# Design review: a minibinder against a GNAT family acetyltransferase

The target was a GNAT family acetyltransferase from Lactobacillales, possibly a single domain of the full protein.

Target sequence: MREKLKHAYQTERLVLAPVTIDDAPDMFEYASNPENAYYVFETNKTLEDTKDIIQKIFIENGLGKFGIFLNEKLIGTIYFLNLDDRNKSAELSYVLNKKFEGHGYATEAAIKLRDIFFTELEGERLYARHTFDNLKSMNLIARIGMKIEGTLRKSYCFHGRQVDLAIWSMTRDDL

The starting design was a helical minibinder of 78 residues: SWRAEILDRMREFVLEAKRSGLTQEEGLDEFLRRNGLPSAAEAADEDDEDYDFVFASFVMLFQAPDNPELFEGLRRIR

The two are predicted to dock like this:
């Protein structure tokens, strides 16, 4: 599993590859936009904030985490969280630059990682969570074939409020 | 609100559709048609929050029609 997570992957229009410090300006473009960051992370205030995130999250803890590249521009990230080699499970998470919404890029990237997870990584269970008002995430998760499992009651502190998360999953048999 | 009204119709419709043996896709298409909403093809590649709401809500309710916590979660979306 882990060896294949260091690989770059191609889709029809995208390259999914590790993020580097040189990608910081492209990431800062969406990470500094409060509307882009709302569901995912604290808005980055400076380019150095973004470089620190790349170093800590995408380099030092970069296993299973990919930049989404369109014509060499970083337009978002997509990654596996909670990778569990023993139980062959992972969580799928992503963020896309709002300027690039409406073109199916996030769905294209998510389908690629979904397929890699069940085929090349021999995964068994892929899941995703979202706040109920995150319509873009809810739509993508449904579109890639996940099935609703339920509500994680008051499981997440979100902008000062304790909120429910919806949890979805798919298994190898769903393909 | 419109979203609250459409959700109430959706929950009732989903129960009817499942009893009639419709697939999720067939049910969604019929629900959109009955409510005068754009089809999946007409909404493709559009940044339409109302379509996104209807699509994802329908999928969730079709898969778990008797789950009041999911339904209430959807009703709280603004």
């Amino acid at each position: 599993m882990r060896e294949k997570l260091k690989h770059a992957y191609q889709t029809e229009r995208l390259v999914l590859a590790p993020v580097t410090i040189d990608d910081a300006p492209d990431m800062f473009e969406y990470a500094s936009n409060p509307e882009n960051a709302y569901y995912v992370f604290e808005t980055n205030k400076t380019l150095e904030d973004t470089k620190d995130i790349i170093q800590k999250i995408f380099i030092e803890n970069g296993l299973g985490k990919f930049g989404i590249f369109l014509n060499e521009k970083l337009i978002g990230t997509i990654y596996f969280l909670n990778l569990d080699d023993r139980n062959k499970s992972a969580e799928l998470s992503y963020v896309l630059n709002k300027k690039f919404e409406g073109h199916g890029y996030a769905t294209e990237a998510a389908i690629k990682l979904r397929d890699i997870f069940f085929t090349e990584l021999e995964g068994e269970r892929l899941y995703a969570r979202h706040t109920f008002d995150n319509l873009k995430s809810m739509n993508l998760i449904a579109r890639i074939g996940m099935k609703i499992e339920g509500t994680l009651r008051k499981s997440y502190c979100f902008h000062g409020r304790q909120v429910d998360l919806a949890i979805w999953s798919m298994t190898r048999d769903d393909l | 609100s419109w979203r609250a009204e459409i959700l109430d119709r959706m929950r009732e419709f989903v129960l009817e559709a499942k009893r009639s043996g419709l697939t999720q896709e067939e049910g969604l298409d019929e629900f959109l048609r009955r409510n005068g909403l754009p089809s999946a093809a007409e909404a493709a590649d559009e940044d339409d929050e109302d379509y996104d709401f209807v699509f994802a809500s329908f999928v969730m309710l079709f898969q778990a029609p008797d789950n009041p916590e999911l339904f209430e979660g959807l009703r709280r979306i603004r």

All complexes described here were modeled, and every binding outcome is a prediction drawn from them, not a measurement. Residues numbered above 100 always belong to the target, and the rest to the binder.

The design sat mainly on its fourth helix, which lay along the target helix running from L135 to R143. Binder D52 formed a salt bridge with K136, F53 rested on L135, and F55 covered A142 and R143. A56, V59 and M60 faced a largely hydrophobic patch made of the target's F132, M138, A142, I148 and W168, while Q63 hydrogen-bonded to the backbone of I148. From the fifth helix and the tail, L70, L74 and I77 extended the nonpolar contact, and E69 paired with R153.

Each candidate was made from the best design at the time, called the parent, and was compared with it.

Candidate 1. E69→D left predicted binding unchanged. In the fifth helix, the glutamate had lain against the target's R153 and formed a salt bridge with it. Aspartate, one carbon shorter, only grazed R153 and T151. Losing the bridge had no evident cost, which suggested that it contributed little. The parent was kept.

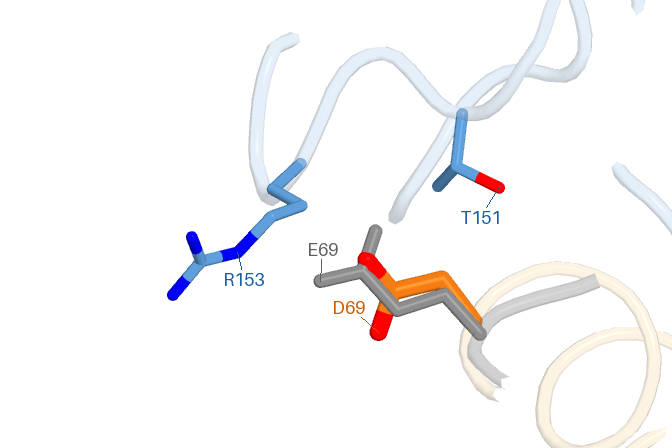
E69→D near target T151 and R153, with the old side chain in gray, the new one in orange and the target's residues in blue. The close-ups each come from a single predicted structure, whose polar contacts are dashed; some don't hold up in repeat predictions, and the text doesn't count them.

Candidate 2. D52→F ranked level with the parent. This fourth-helix aspartate had paired with the target's K136 and leaned on N139. The phenyl ring lay against both residues but could form no salt bridge. The added packing may have offset the lost charge pair, and the mutation was not adopted.

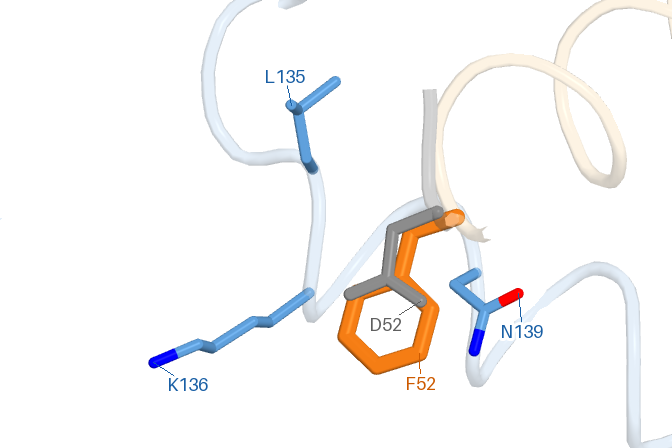
D52→F beside target L135, K136 and N139.

Candidate 3. With A44→R/E49→D, predicted binding improved. In the third helix, A44 had made no lasting contact, and the arginine merely brushed the target's R143. In the fourth, E49 had skimmed L135, whereas the shorter aspartate formed a salt bridge with K136. Elsewhere, E69 lost its bridge to R153. The new pairing with K136 was the most visible gain, but neither mutation was tested alone. Both were carried forward in the new parent.

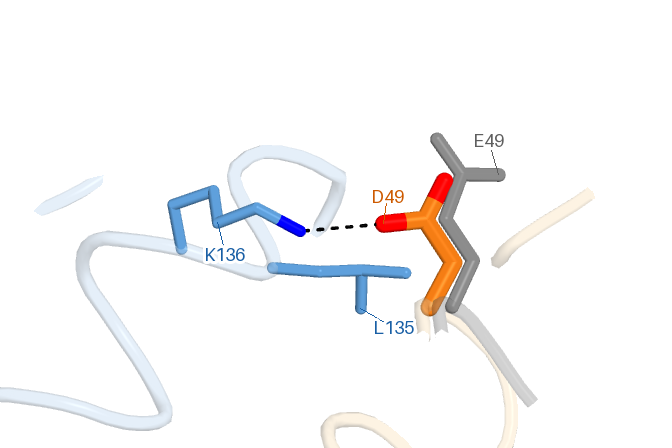
E49→D next to target L135 and K136.

Candidate 4. D45→T/E69→R made no appreciable difference to predicted binding. D45, in the loop before the fourth helix, had lightly touched the target's G102, H103 and G104, and threonine grazed only G102. R69 lay along T151 and R153 and formed a salt bridge with D164. Binder D52 also gained a bridge to R143 and A56 met N139, while I77 slipped off L135. The new charge pairs brought no net benefit, so the parent stayed.

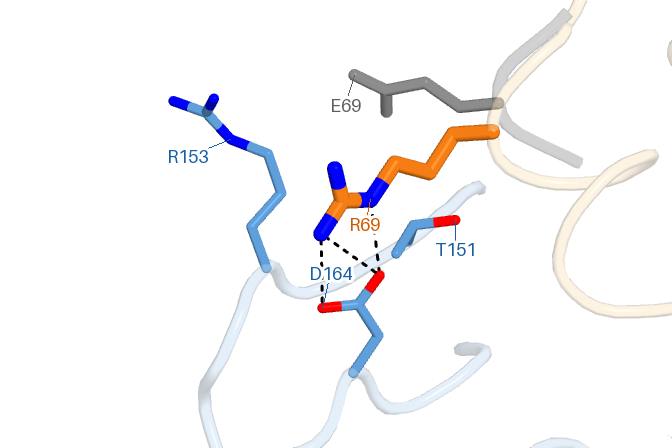
E69→R among target T151, R153 and D164.

Candidate 5. A43→P/D47→Y/E69→K ranked far lower, and the binder could not be placed reliably on the target. In the parent, A43 sat in the third helix at the fringe of the target's R143, loop residue D47 bridged to K136 despite the nearby acid E101, and E69 rested on R153. Proline may have disrupted the helix, and tyrosine removed the charge that paired with K136. The cause could not be assigned to any one mutation, and all were dropped.

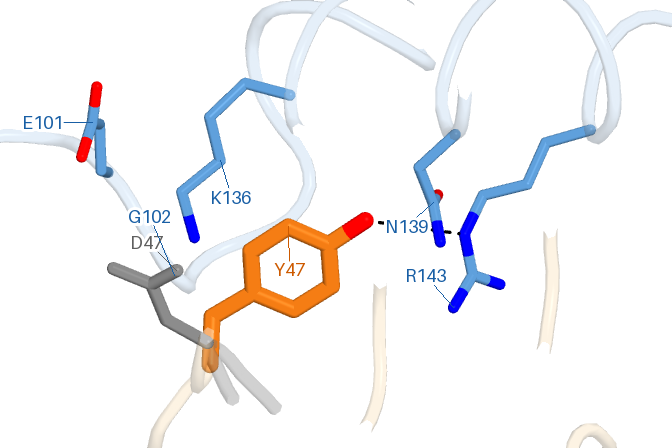
D47→Y with target E101, K136, N139 and R143.

Candidate 6. Y51→H/A64→I was expected to be a weaker binder. Histidine in the fourth helix stayed as marginal to the target's R143 as tyrosine had been. In the loop after that helix, isoleucine turned a glancing contact with I148 into a firm one. These contacts did not explain the decline, and the parent was retained.

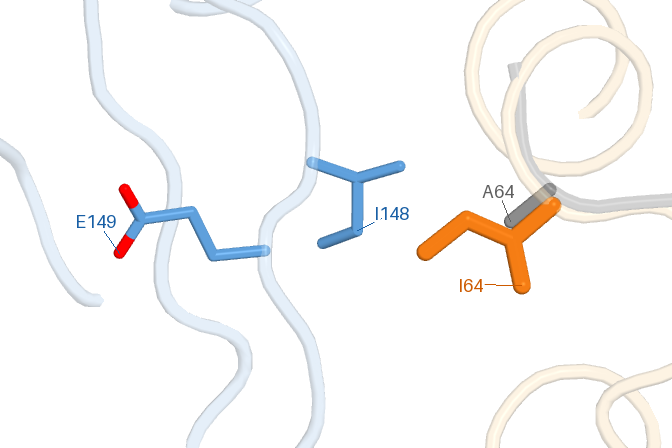
A64→I alongside target I148 and E149.

Candidate 7. For D45→A/I77→V, predicted binding was unchanged. Alanine gave up the loop's light contact with target residues G102 to H103 and G104. In the tail, the smaller valine kept F132 and D133 but no longer reached L135, and binder D52 gained a hydrogen bond to N139. The result could have meant either two neutral mutations or opposing effects. Neither was taken up here.

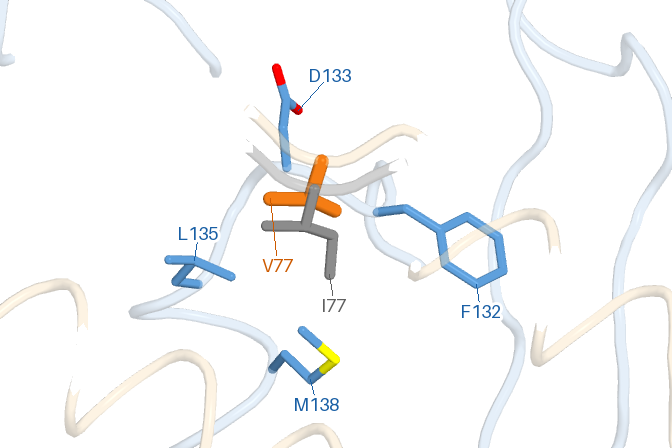
I77→V facing target F132, D133, L135 and M138.

Candidate 8. D47→S/F55→H/M60→R greatly reduced predicted binding, leaving no trustworthy model of the complex. Serine removed the charge that had paired with the target's K136, and histidine replaced the ring over A142 and R143 with a smaller, more polar one. Arginine put a charge where methionine had nestled among F132, I148 and W168. Burying a charge among such residues is usually costly, though this candidate did not isolate that effect. It was discarded.

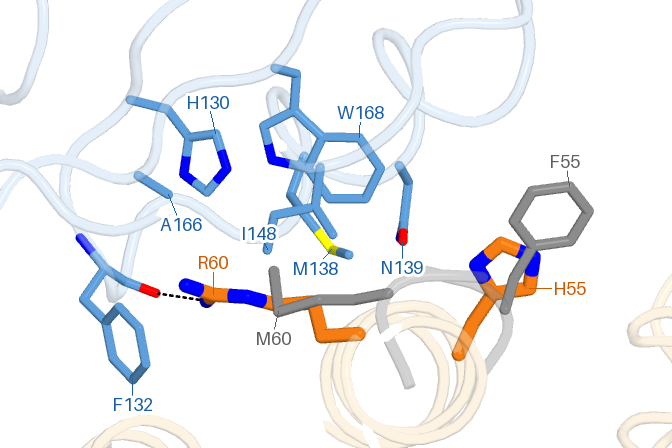
M60→R and F55→H with target F132, M138, N139, I148 and W168.

Candidate 9. F55→M ranked neither higher nor lower. Methionine gave up the ring's contacts with the target's A142 and R143 and only skimmed N139. The fourth helix appeared to resettle: D52 shifted its packing from N139 to L135, and both D52 and A56 made backbone hydrogen bonds to N139. Meanwhile D49 lost its bridge to K136 and L74 left M138. Gains and losses seemed to balance, and F55 remained.

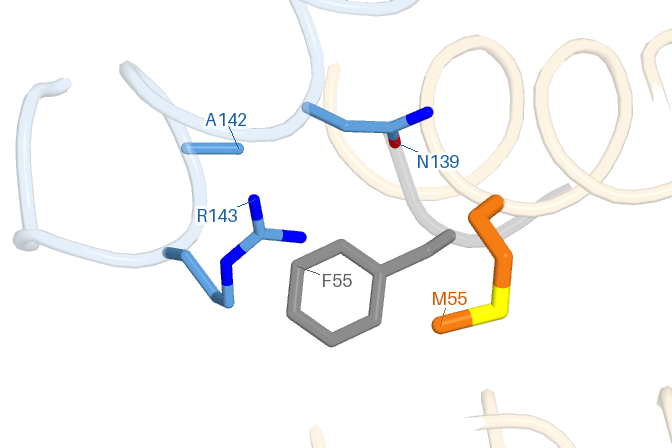
F55→M near target N139, A142 and R143.

Candidate 10. F55→M/L70→Y/L74→F was predicted to be a much weaker binder, with no dependable placement on the target. In the parent's fifth helix, L70 fitted against the target's F132, I148 and G150, and L74 against M138. Since F55→M alone had been tolerated, suspicion fell on the new aromatic residues, one or both of which may have been too bulky for the space. The parent stood.

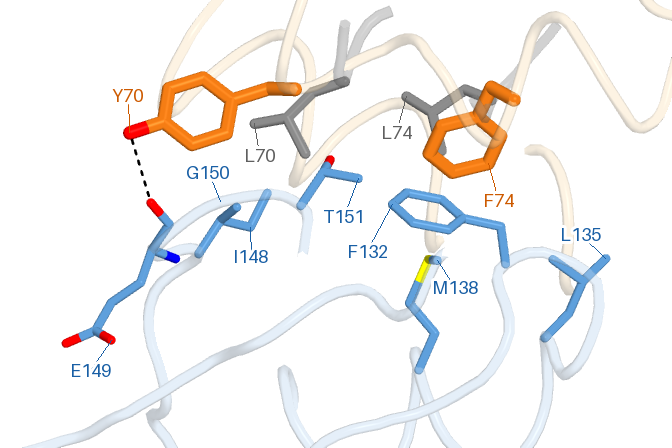
L70→Y and L74→F by target F132, M138, I148 and G150.

Candidate 11. D47→Y/A56→L ranked far below the parent. Tyrosine lost the salt bridge with the target's K136 and just brushed R143. Where A56 had touched M138, leucine pressed on L135, M138 and W168 and made a backbone hydrogen bond to N139. Around it, F55 moved from A142 to N139, D52 traded its packing against N139 for a backbone hydrogen bond, and L74 lost M138. Leucine may have wedged the helix out of position, though the loss of D47 could also have been responsible. Neither mutation was kept.

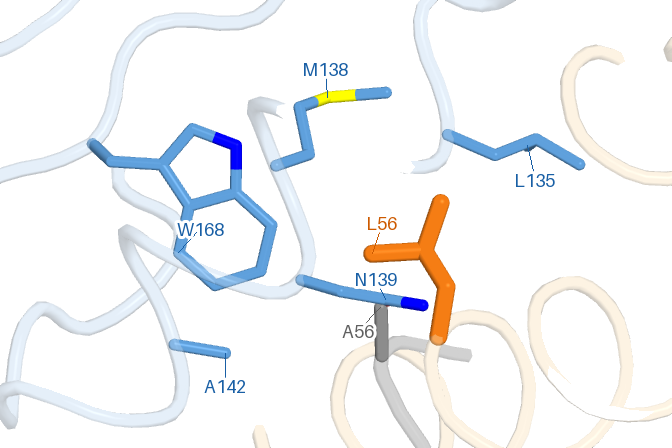
A56→L against target L135, M138, N139, A142 and W168.

Candidate 12. A40→D improved predicted binding. The third-helix alanine had scarcely reached the target's R143, and aspartate formed a salt bridge with it. Binder D52 also gained a hydrogen bond to N139. R44 now lay close to R143, an unfavorable pairing of like charges that the new acid may have softened. As a lone mutation, this was direct support for an acid at position 40, and it became the parent.

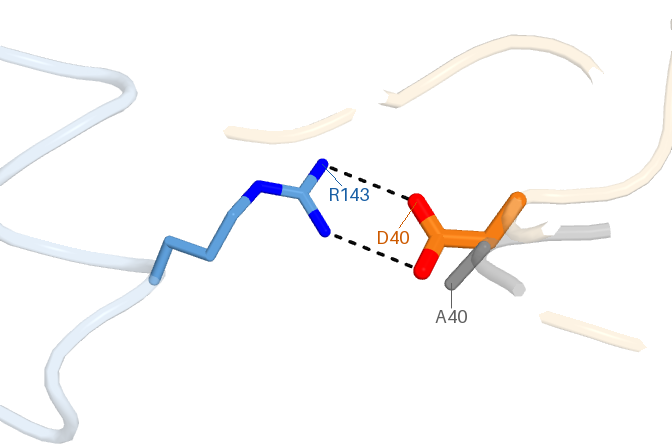
A40→D beside target R143.

Candidate 13. M60→A ranked lower. Methionine had reached from the fourth helix to the target's F132, I148 and W168, and alanine kept only W168. D52 also lost its hydrogen bond to N139, and L70 drew away from G150. With the rest of the helix unaltered, the truncation probably left the hydrophobic patch underfilled. The parent kept M60.

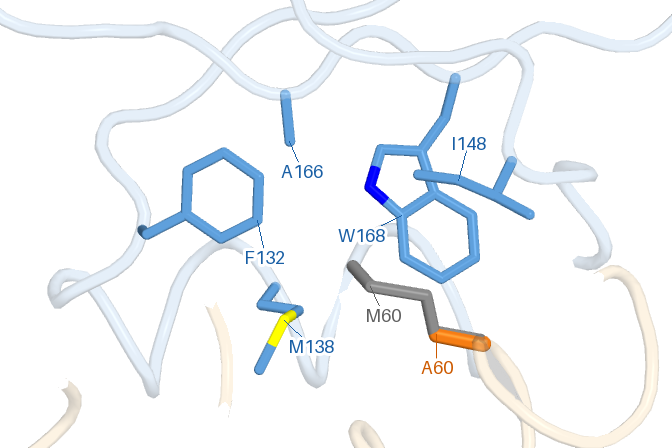
M60→A facing target F132, M138, I148 and W168.

Candidate 14. Predicted binding held steady with F55→Y. Tyrosine covered the target's A142 and R143 just as phenylalanine had, and its hydroxyl found no new partner. The position appeared to accept either ring, and phenylalanine was retained.

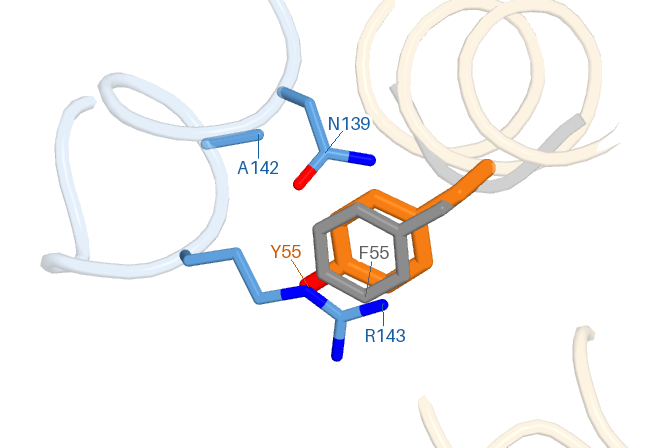
F55→Y over target N139, A142 and R143.

Candidate 15. V14→I/E25→D ranked on a par with the parent. These conservative mutations lay in the first and second helices, and neither position made lasting contact with the target before or after. They were not carried forward.

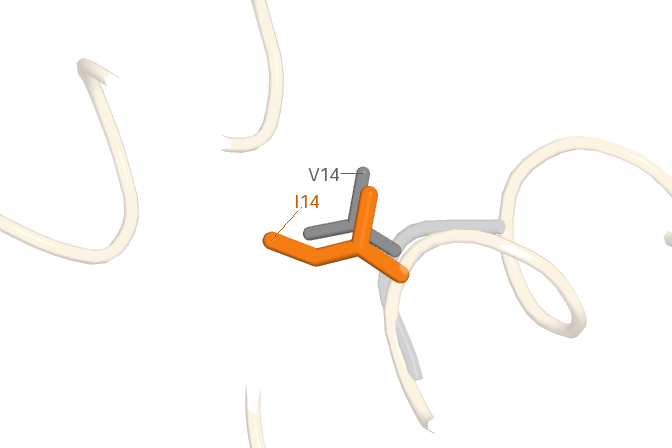
V14→I, with no target residue near enough to be drawn.

Candidate 16. D52→N/A56→G/M60→A was expected to be a stronger binder. Asparagine gave up the salt bridge with the target's K136, kept the hydrogen bond and packing with N139, and added L135. G56 only grazed M138, A142 and W168, and A60 again touched just W168. Nearby, D49 settled on L135 and F55 on N139, D47 lay against K136 without its former salt bridge, and L70 lost G150. Because M60→A alone had ranked lower on this same parent, the benefit depended on one or both of its companions. Perhaps a flatter face let the fourth helix sit closer, making the long methionine unnecessary. All three mutations passed into the new parent.

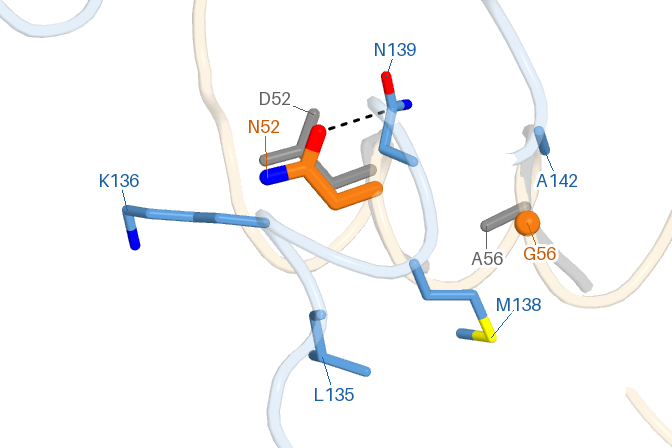
D52→N and A56→G along target L135, K136, M138, N139 and A142.

Candidate 17. I77→V ranked higher. Valine held the same contacts in the tail as isoleucine, with the target's F132, D133 and L135, so the contacts did not account for the gain. Unlike in candidate 7, it still reached L135, and the smaller side chain may have suited the remodeled interface. This candidate became the parent.

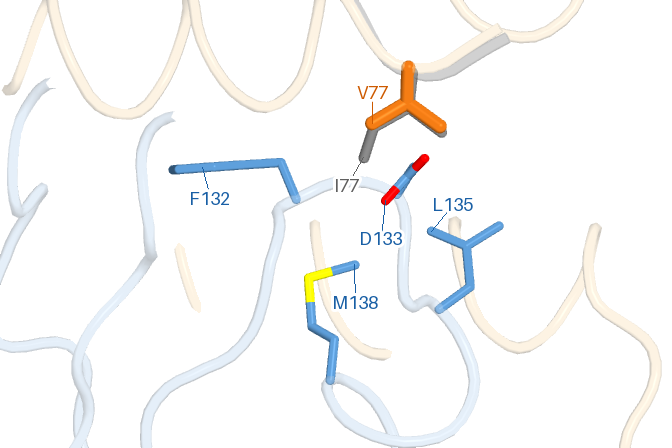
I77→V with target F132, D133, L135 and M138.

Candidate 18. D45→A reduced predicted binding. Aspartate had lightly touched the target's G102, H103 and G104, whereas alanine grazed only G102, and binder D47 lost its contact with E101. A short polar residue may help shape this binder loop, which would also fit the tolerance of threonine in candidate 4. The result hinted that D45→A and I77→V had cancelled in candidate 7, although the parent was different then. D45 was kept.

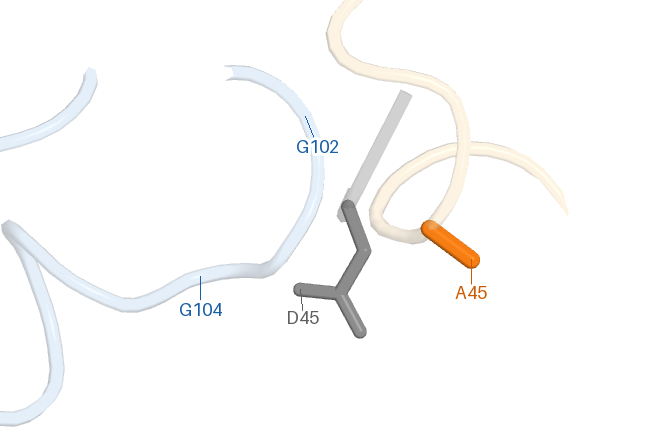
D45→A near target G102 and G104.

The best design overall was candidate 17, carrying A40→D/A44→R/E49→D/D52→N/A56→G/M60→A/I77→V. It ranked far higher than the starting design, and its interface was modeled with confidence.

Final sequence: SWRAEILDRMREFVLEAKRSGLTQEEGLDEFLRRNGLPSDAEARDEDDDDYNFVFGSFVALFQAPDNPELFEGLRRVR

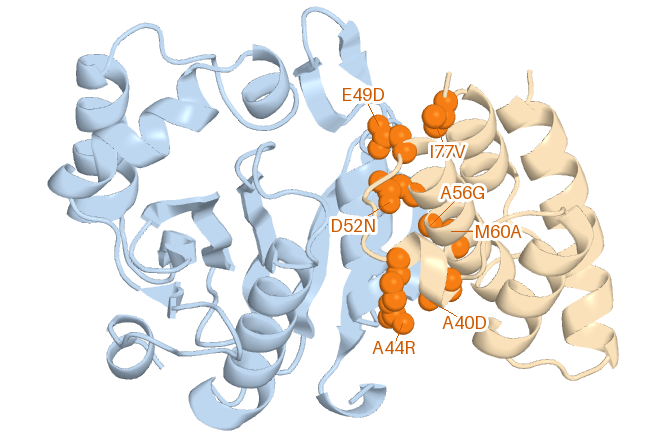
The whole final complex, with the target in pale blue, the binder in pale orange and the side chains that differ from the start as orange spheres.

For this target, the predictions favored a helix laid along the target's L135 to R143, with a compact face toward M138, A142 and W168. In the best design, that face was G56, V59 and A60, with N52 hydrogen-bonding to N139. The mutations at 52, 56 and 60 are best treated as a set, since alanine at 60 was unfavorable alone. Nonpolar side chains surrounded this face: F53 on L135, L70 and L74 around F132, I148 and M138, and valine in preference to isoleucine at 77. Position 55 accepted phenylalanine, tyrosine or methionine. Q63 kept its hydrogen bond to the backbone of I148, though like F53 and V59 it was never varied.

At the rim, the predictions favored acids facing the target's basic residues, most clearly D40 against R143, and also D49 against K136, which arrived together with R44. D45 was worth keeping, and probably D47 too, since every candidate that replaced it ranked far lower, always in company with other mutations. Salt bridges from position 69 showed no clear benefit. The final R76 paired with the target's D164, but its value was untested.

The mutations to avoid, each seen only in combination, were proline at 43, leucine at 56, arginine at 60, aromatic residues at 70 and 74, and Y51→H/A64→I. Overall, the predictions favored a close fit with modest side chains over added bulk.